Engineer: The target is a CHAD domain-containing protein from Carboxylicivirga, with this sequence: MHYTKNSIGNYQSGVEVMFRNSIHQHAIKETVTKYGYSEELLRKIYDLNSDLLKVVESAKLAKHKKAEVFKKKNDLLTSVKKEYMRHVKLARIVLGNNIMAEEALVLNGARARTHKEFVFQMTVFVSNLLKNKEWLEALGVFNIKQENIKGLENHLSDYARLSELCLEAQGEVKRLTTLKKKMLTEIQSYVSDYVKVVRIAFEEKPKLLMSLGIRVKE

The starting minibinder is: SSEEERRRRKELTDKHVAFLKEQGADPKIIKDFARKATAAKSKLEVIYIFIVTVDLVDYLNKE

Here is the predicted structure of the unmutated complex.
Amino acid sequence: MHYTKNSIGNYQSGVEVMFRNSIHQHAIKETVTKYGYSEELLRKIYDLNSDLLKVVESAKLAKHKKAEVFKKKNDLLTSVKKEYMRHVKLARIVLGNNIMAEEALVLNGARARTHKEFVFQMTVFVSNLLKNKEWLEALGVFNIKQENIKGLENHLSDYARLSELCLEAQGEVKRLTTLKKKMLTEIQSYVSDYVKVVRIAFEEKPKLLMSLGIRVKE
Amino acid sequence: SSEEERRRRKELTDKHVAFLKEQGADPKIIKDFARKATAAKSKLEVIYIFIVTVDLVDYLNKE
Repeated sequence: MHYTKNSIGNYQSGVEVMFRNSIHQHAIKETVTKYGYSEELLRKIYDLNSDLLKVVESAKLAKHKKAEVFKKKNDLLTSVKKEYMRHVKLARIVLGNNIMAEEALVLNGARARTHKEFVFQMTVFVSNLLKNKEWLEALGVFNIKQENIKGLENHLSDYARLSELCLEAQGEVKRLTTLKKKMLTEIQSYVSDYVKVVRIAFEEKPKLLMSLGIRVKE
Repeated sequence: SSEEERRRRKELTDKHVAFLKEQGADPKIIKDFARKATAAKSKLEVIYIFIVTVDLVDYLNKE
């Protein structure tokens, strides 16, 4: 019995059957006990495999949560960028020829290509506009007021909060994936040793090996 | 007002440092964030520095 990456559910089910039958079939249990596989040890391995299933399901849920939070973060960024660009375009009309405003608000030229530089441009625009009443009043002709720019400031704070949630979600995925790999390695070690022992113990009893899910040659 | 703003920036910085420690970020990254955030002149600058720092931590955690 061998684990493959695309069949963890099938592997886990096969291990469940193997140890369930070892515990509950008298002929198997009595024999393997002579090789050191007490009922206590068999139940320990069975329970460890049941716990693996729980960890696998928890890891799947953590991956879905991560994807959900990253989608929220990306959607907010898209919305914030759209709102910011509308304000920049309108600010170019009323302030583009004001050398101090143009420089302080970074009004002219292409927006930065990188996420980091674009967020910086947005923070500079918001911060400097909120500090200059005259420039903000100039945007008033387009019905852009302090509350609209503070709204953009709040959305940048929300983005930072979503960045926290994304890092937390990624950490939880990593924690559970690492735990899953550790548990699977331990179970495979138990299963590998057990299969070797039962092939020896039941060499003349192929039906018992087959009840454990072990392939039997003719 | 100015004192209140500095207090709010410090509170935000301390909160972010605590968060980064909780996430197990590299102490050198946390120290660098704290230095830059303490020198920041606005709440938004602290927020920006934090976003960049989280992106770096996220990049380093991909394995």

Analyst: All structures and binding effects here are a prediction model's plausible guesses, not measurements.

Engineer: Round one changes the binder's histidine 16 to phenylalanine and phenylalanine 19 to alanine, both in helix 1. His16 grazes target Glu164, while Phe19 rests on Glu164, Leu167 and Glu168 of that target helix. What happens?

Analyst: Computed binding goes down sharply, and the binder cannot be placed reliably. Losing the Phe19 ring probably removes important packing, though either mutation could contribute. The starting design remains the template, the best so far, on which the next mutations are made.

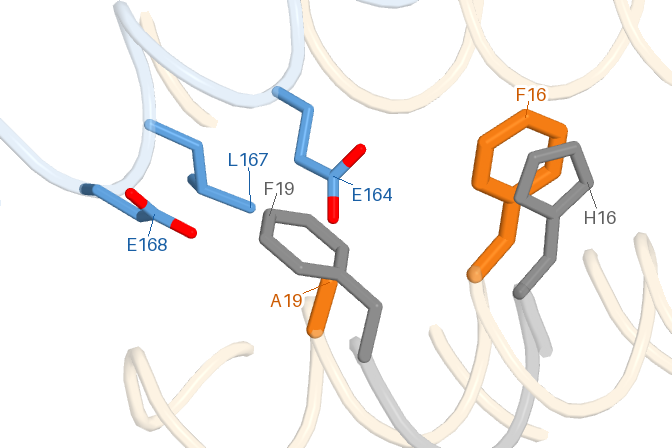
Histidine 16 to phenylalanine and phenylalanine 19 to alanine, with old side chains gray, new ones orange, and target Glu164, Leu167 and Glu168 blue. Dashes in these pictures mark polar contacts in a single prediction; the text follows the consensus of the predictions, so the two can differ.

Engineer: In binder helix 3, Val52 lies against target Lys116, and Asp55 makes a salt bridge to target Lys73 and a hydrogen bond to target His115. What about valine 52 to methionine with aspartate 55 to threonine?

Analyst: The modelled interaction gets weaker. Met52 still meets target Lys116, but Thr55 has no stable partner. A neutral threonine cannot keep the salt bridge, which is the likely cost.

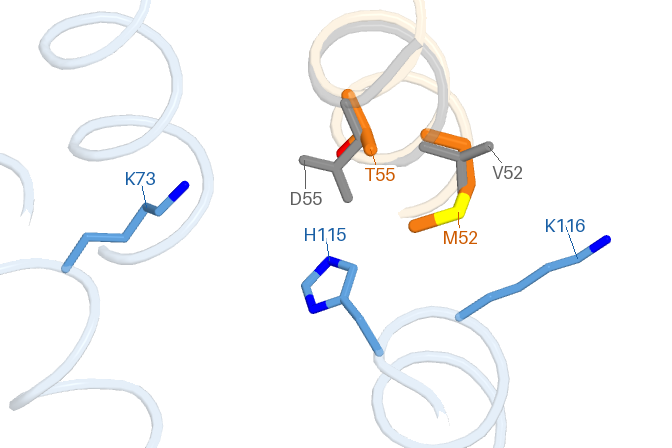
Valine 52 to methionine and aspartate 55 to threonine, beside target Lys73, His115 and Lys116.

Engineer: Round three takes tyrosine 48 to tryptophan and valine 52 to isoleucine. Tyr48, also in helix 3, covers target Val119 and Phe120, near Val52 on target Lys116.

Analyst: Computed binding goes down. Trp48 keeps those partners and adds target Thr123 and a hydrogen bond to the target's Lys116 backbone, while Ile52 preserves valine's contact. Binder Leu44 loses target Leu156, however, so the extra bulk may disturb neighboring packing.

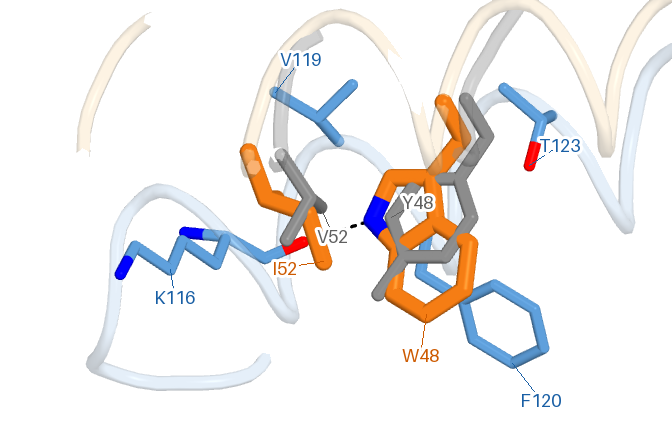
Tyrosine 48 to tryptophan and valine 52 to isoleucine, with target Lys116, Val119, Phe120 and Thr123.

Engineer: What about tyrosine 48 to serine with asparagine 61 to glutamate? The tyrosine sits on target Val119 and Phe120, and Asn61, late in helix 3, brushes target Leu167 and Gln170.

Analyst: Computed binding holds about level, and the template stays. The binder shifts, with Ser48 hydrogen bonding to target Ser157 and Glu61 forming a salt bridge with target Lys116. These may offset contacts lost by binder Gln23, Ile47 and Asp58.

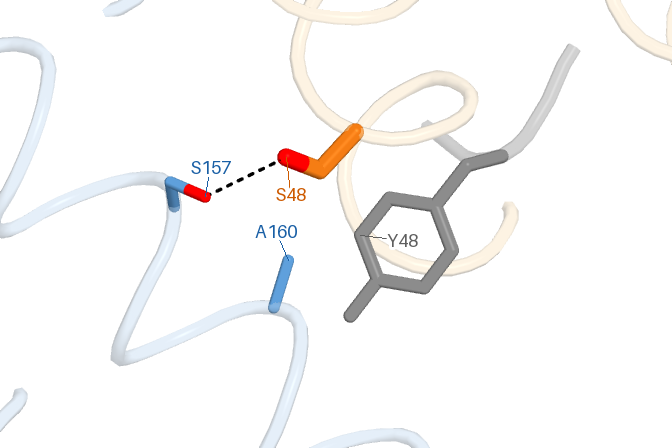
Tyrosine 48 to serine near target Ser157 and Ala160, with the old binder overlaid on the new pose.

Engineer: Suppose tyrosine 48 to serine comes instead with lysine 62 to asparagine. Lys62, at the end of helix 3, only just reaches target Gln170.

Analyst: The modelled interaction is essentially unchanged, so neither mutation is kept. Ser48 again bonds to target Ser157, and Asn62 finds no lasting contact. The binder sits differently, so this does not show that serine can do tyrosine's job in the original pose.

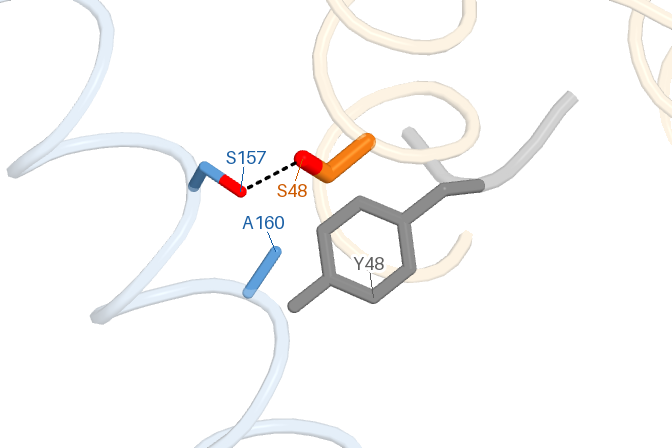
Tyrosine 48 to serine beside target Ser157 and Ala160, with the old binder superimposed on this variant's pose.

Engineer: Round six changes phenylalanine 19 to valine and aspartate 58 to asparagine. Phe19 spans target Glu164, Leu167 and Glu168, and Asp58, in helix 3, hydrogen bonds to target Gln170.

Analyst: The modelled interaction gets much weaker. No dependable pose emerges, so there are no new contacts to interpret. As in round one, removing the Phe19 ring is a reasonable suspect.

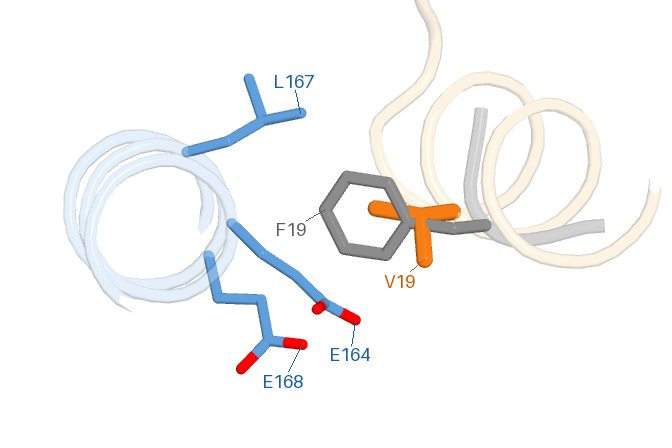
Phenylalanine 19 to valine, with target Glu164, Leu167 and Glu168.

Engineer: How about lysine 62 to asparagine with glutamate 63 to glutamine? Lys62 skims target Gln170, and Glu63, at the binder's tail, has no regular partner.

Analyst: Computed binding goes up, and this becomes the template. Asn62 now hydrogen bonds to target Gln170, while Gln63 stays free. That bond may help, although the same asparagine brings no net gain alongside Ser48. Elsewhere, binder Asp55 loses its bond to target His115, and binder Glu22 comes close to the similarly charged target Glu168.

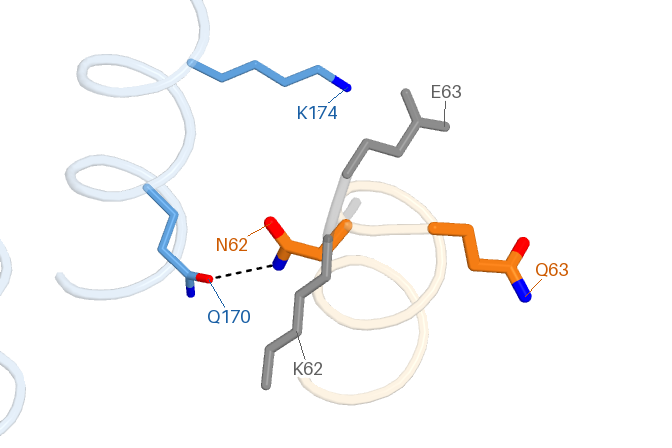
Lysine 62 to asparagine and glutamate 63 to glutamine, with target Gln170 and Lys174.

Engineer: On that template come glutamine 23 to aspartate and leucine 44 to alanine. Gln23, in helix 1, touches target Leu167, and Leu44, in helix 3, nestles among target Thr123, Val126, Glu153 and Leu156.

Analyst: That pair makes the modelled interaction weaker. Ala44 retains only target Glu153, Asp23 grazes target Lys116, and the shifted binder's Val54 leaves target Leu167. Alanine is probably too small to fill leucine's place.

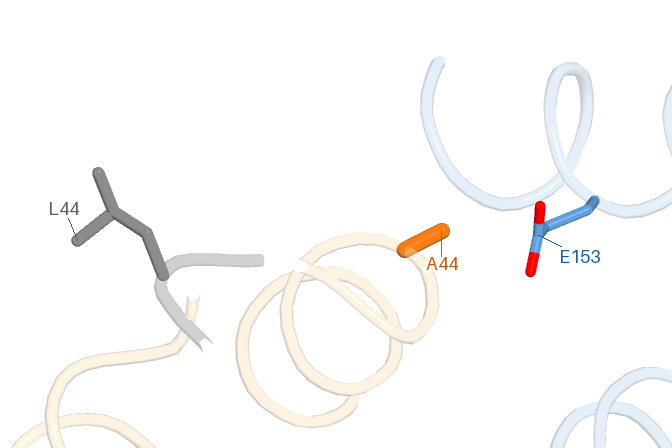
Leucine 44 to alanine near target Glu153, with the old binder laid over the new pose.

Engineer: Round nine pairs phenylalanine 19 to isoleucine with tyrosine 48 to threonine. Here Phe19 covers target Glu164, Leu167 and Glu168, and Tyr48 covers target Lys116, Val119 and Phe120.

Analyst: Computed binding goes down a long way. Ile19 reaches only target Glu164, and binder Val57 also loses target Leu167. Thr48 touches target Val119 and Phe120 and hydrogen bonds to target Thr123. Binder Lys15 gains a salt bridge to target Glu164, but binder Lys36 approaches the positive target Lys116. Lost packing on the target's leucine plausibly outweighs the gains.

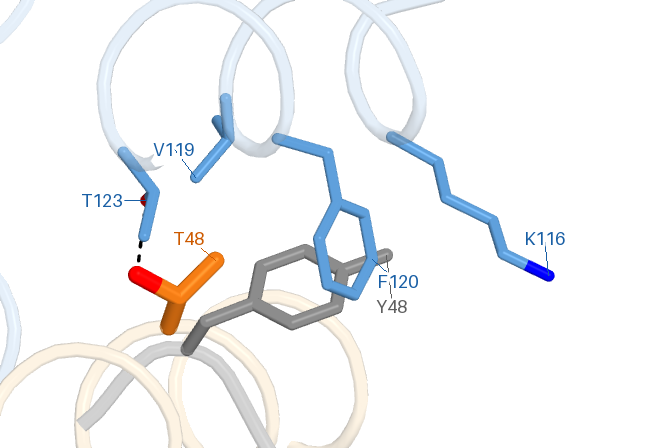
Tyrosine 48 to threonine, with target Lys116, Val119, Phe120 and Thr123.

Engineer: What follows from glutamate 22 to lysine and aspartate 58 to valine? Glu22, in helix 1, sits near target Glu168, and Asp58 hydrogen bonds to target Gln170.

Analyst: The modelled interaction gets much stronger, making this the new template. Val58 lies against target Phe70 and Leu167 and makes a backbone hydrogen bond with target Gln170, which binder Asn61 now also touches and bonds to. Lys22 has no consistent partner. Covering hydrophobic surface and relieving charge repulsion may both help, but their shares cannot be separated.

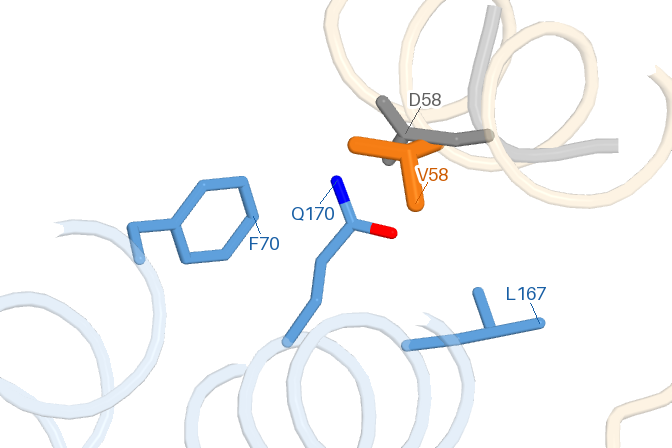
Aspartate 58 to valine, with target Phe70, Leu167 and Gln170.

Engineer: Next are tyrosine 48 to phenylalanine and valine 52 to glycine. Both old residues touch target Lys116, and Tyr48 also bonds to its backbone and covers target Val119 and Phe120.

Analyst: Computed binding goes down. Phe48 keeps only target Val119, and Gly52 makes no stable contact. Removing both the hydroxyl and the valine side chain probably loosens the hold around target Lys116.

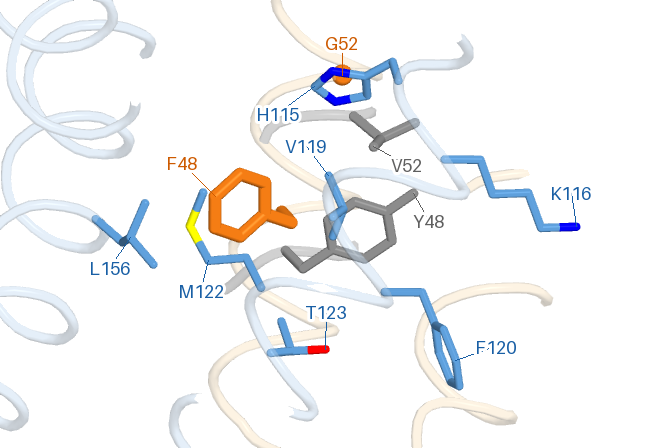
Tyrosine 48 to phenylalanine and valine 52 to glycine, among target residues including Lys116, Val119 and Phe120.

Engineer: Round twelve changes histidine 16 to leucine and leucine 44 to lysine. His16 brushes target Glu164, and Leu44 contacts target Thr123, Val126, Glu153 and Leu156.

Analyst: The modelled interaction gets far weaker, and the binder adopts another pose. Leu16 meets target Thr123, while Lys44 touches target Glu153 and hydrogen bonds to target Asn154. A charged side chain seems poorly suited to leucine's partly hydrophobic site.

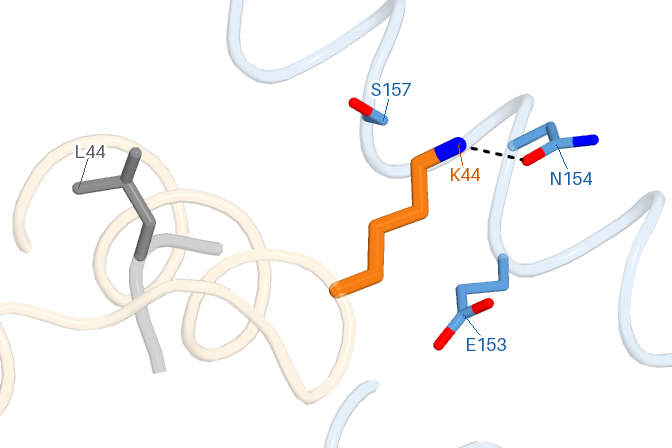
Leucine 44 to lysine near target Glu153, Asn154 and Ser157, with the old binder overlaid on the new pose.

Engineer: And serine 42 to tyrosine with isoleucine 51 to methionine? Ser42, in a loop, scarcely reaches target Ser127, while Ile51, in helix 3, sits on target Tyr159 and Ala160.

Analyst: Computed binding goes down steeply. The binder's placement is too uncertain for contacts to explain why. Tyrosine might crowd the edge, or flexible methionine might fit less snugly than branched isoleucine.

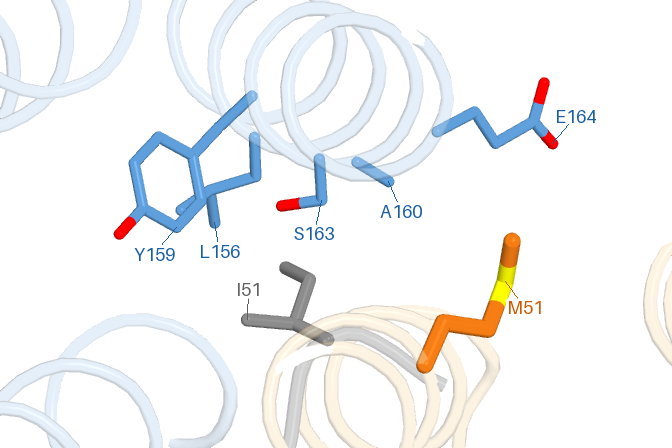
Isoleucine 51 to methionine near target Leu156, Tyr159 and Ala160, with the variant superimposed on the earlier pose.

Engineer: Round fourteen takes phenylalanine 19 to arginine and glutamine 23 to tyrosine. Both old residues lie on target Leu167 and Glu168, and Phe19 also on target Glu164.

Analyst: The result is a much weaker modelled interaction. Arg19 forms a salt bridge with target Glu164, and Tyr23 hydrogen bonds to the same residue while keeping glutamine's contacts. Arg19 misses target Leu167 and Glu168, though, suggesting that polar bonds cannot replace the ring's packing.

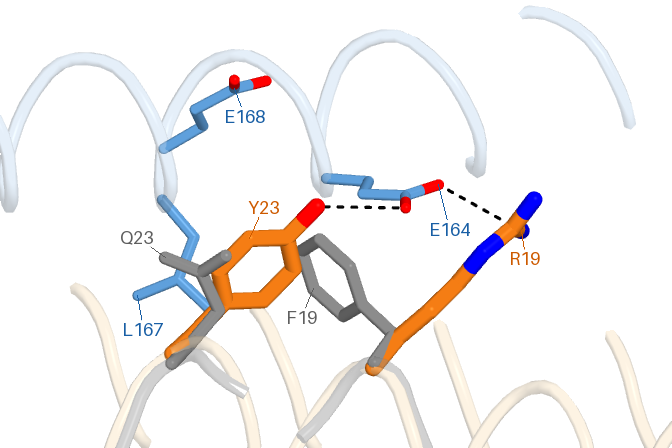
Phenylalanine 19 to arginine and glutamine 23 to tyrosine, with target Glu164, Leu167 and Glu168.

Engineer: What about phenylalanine 19 to valine with valine 58 to threonine? Phe19 has those same partners, and Val58 contacts target Phe70, Leu167 and Gln170.

Analyst: Computed binding goes down heavily. Val19 keeps only target Glu164, and Thr58 only target Phe70. Both let go of target Leu167, which likely leaves that hydrophobic side chain poorly covered.

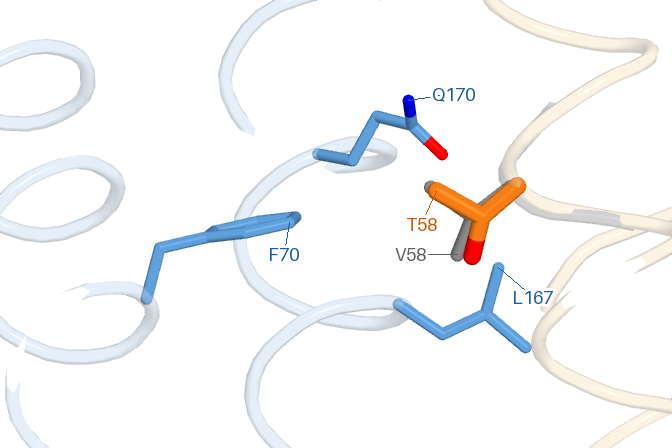
Valine 58 to threonine, with target Phe70, Leu167 and Gln170.

Engineer: Round sixteen changes glutamine 23 to arginine and phenylalanine 50 to glutamine. Gln23 rests on target Leu167 and Glu168, and Phe50, in helix 3, on target Glu164.

Analyst: The modelled interaction gets weaker. Arg23 adds a salt bridge to target Glu168, and binder Gln50 and His16 hydrogen bond to target Glu164. Binder Tyr48 and Ile51 gain packing, but Leu44 loses target Leu156. The contacts give no clear explanation, though new polar bonds may not repay the cost of shedding water and losing a ring.

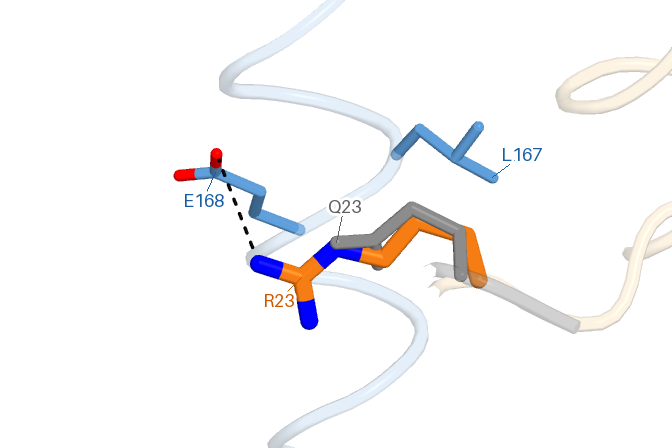
Glutamine 23 to arginine, with target Leu167 and Glu168.

Engineer: How do phenylalanine 19 to aspartate and valine 58 to alanine fare? The old residues share target Leu167, with Phe19 also on target Glu164 and Glu168, and Val58 on target Phe70 and Gln170.

Analyst: Computed binding goes down greatly. Asp19 puts a negative charge against target Glu164, and Ala58 keeps just the backbone bond with target Gln170. Binder Asp55 loses its salt bridge, and binder Asn61 its contacts. Repulsion probably compounds the lost packing.

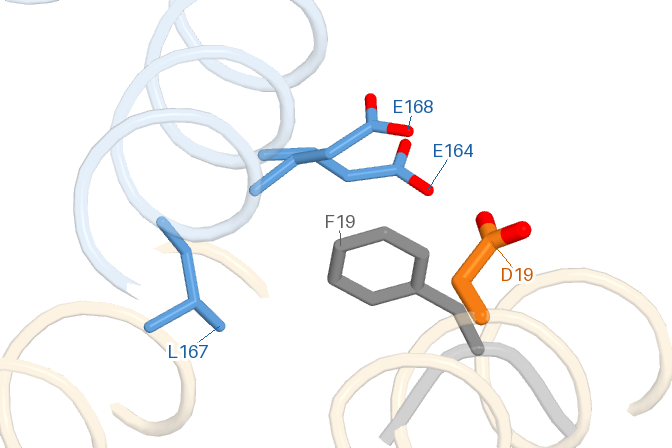
Phenylalanine 19 to aspartate, with target Glu164, Leu167 and Glu168.

Engineer: Which design ranks highest overall?

Analyst: The template from round ten, whose computed binding is far above the start's. It carries glutamate 22 to lysine, aspartate 58 to valine, lysine 62 to asparagine and glutamate 63 to glutamine: SSEEERRRRKELTDKHVAFLKKQGADPKIIKDFARKATAAKSKLEVIYIFIVTVDLVVYLNNQ

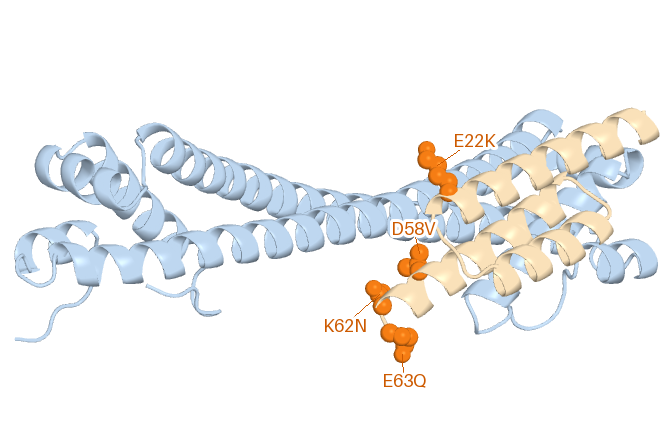
The whole final complex, with the target pale blue, the binder pale orange and side chains that differ from the start as orange spheres.

Engineer: What does this target want from a binder?

Analyst: The predictions favor a largely hydrophobic face on helix 3, supported by helix 1. Target Leu167 is central, surrounded by binder Phe19, Gln23, Val54, Val57 and Val58. Mutations come in pairs here, so individual preferences are inferred, but the clearest is an aromatic ring at binder position 19, with a compact hydrophobic side chain also favored at 58.

Along helix 3, they favor Leu44 against target Val126 and Leu156, Ile51 against target Tyr159 and Ala160, and Phe50 against target Glu164. In this pose, binder Tyr48 and Val52 suit the patch around target Lys116. The preferred polar contacts pair binder Asp55 with target Lys73, and binder Asn61 and Asn62 with target Gln170.

The predictions argue against acidic side chains near target Glu164 and Glu168, against shrinking the hydrophobic anchors, and against trading their packing for extra salt bridges or hydrogen bonds.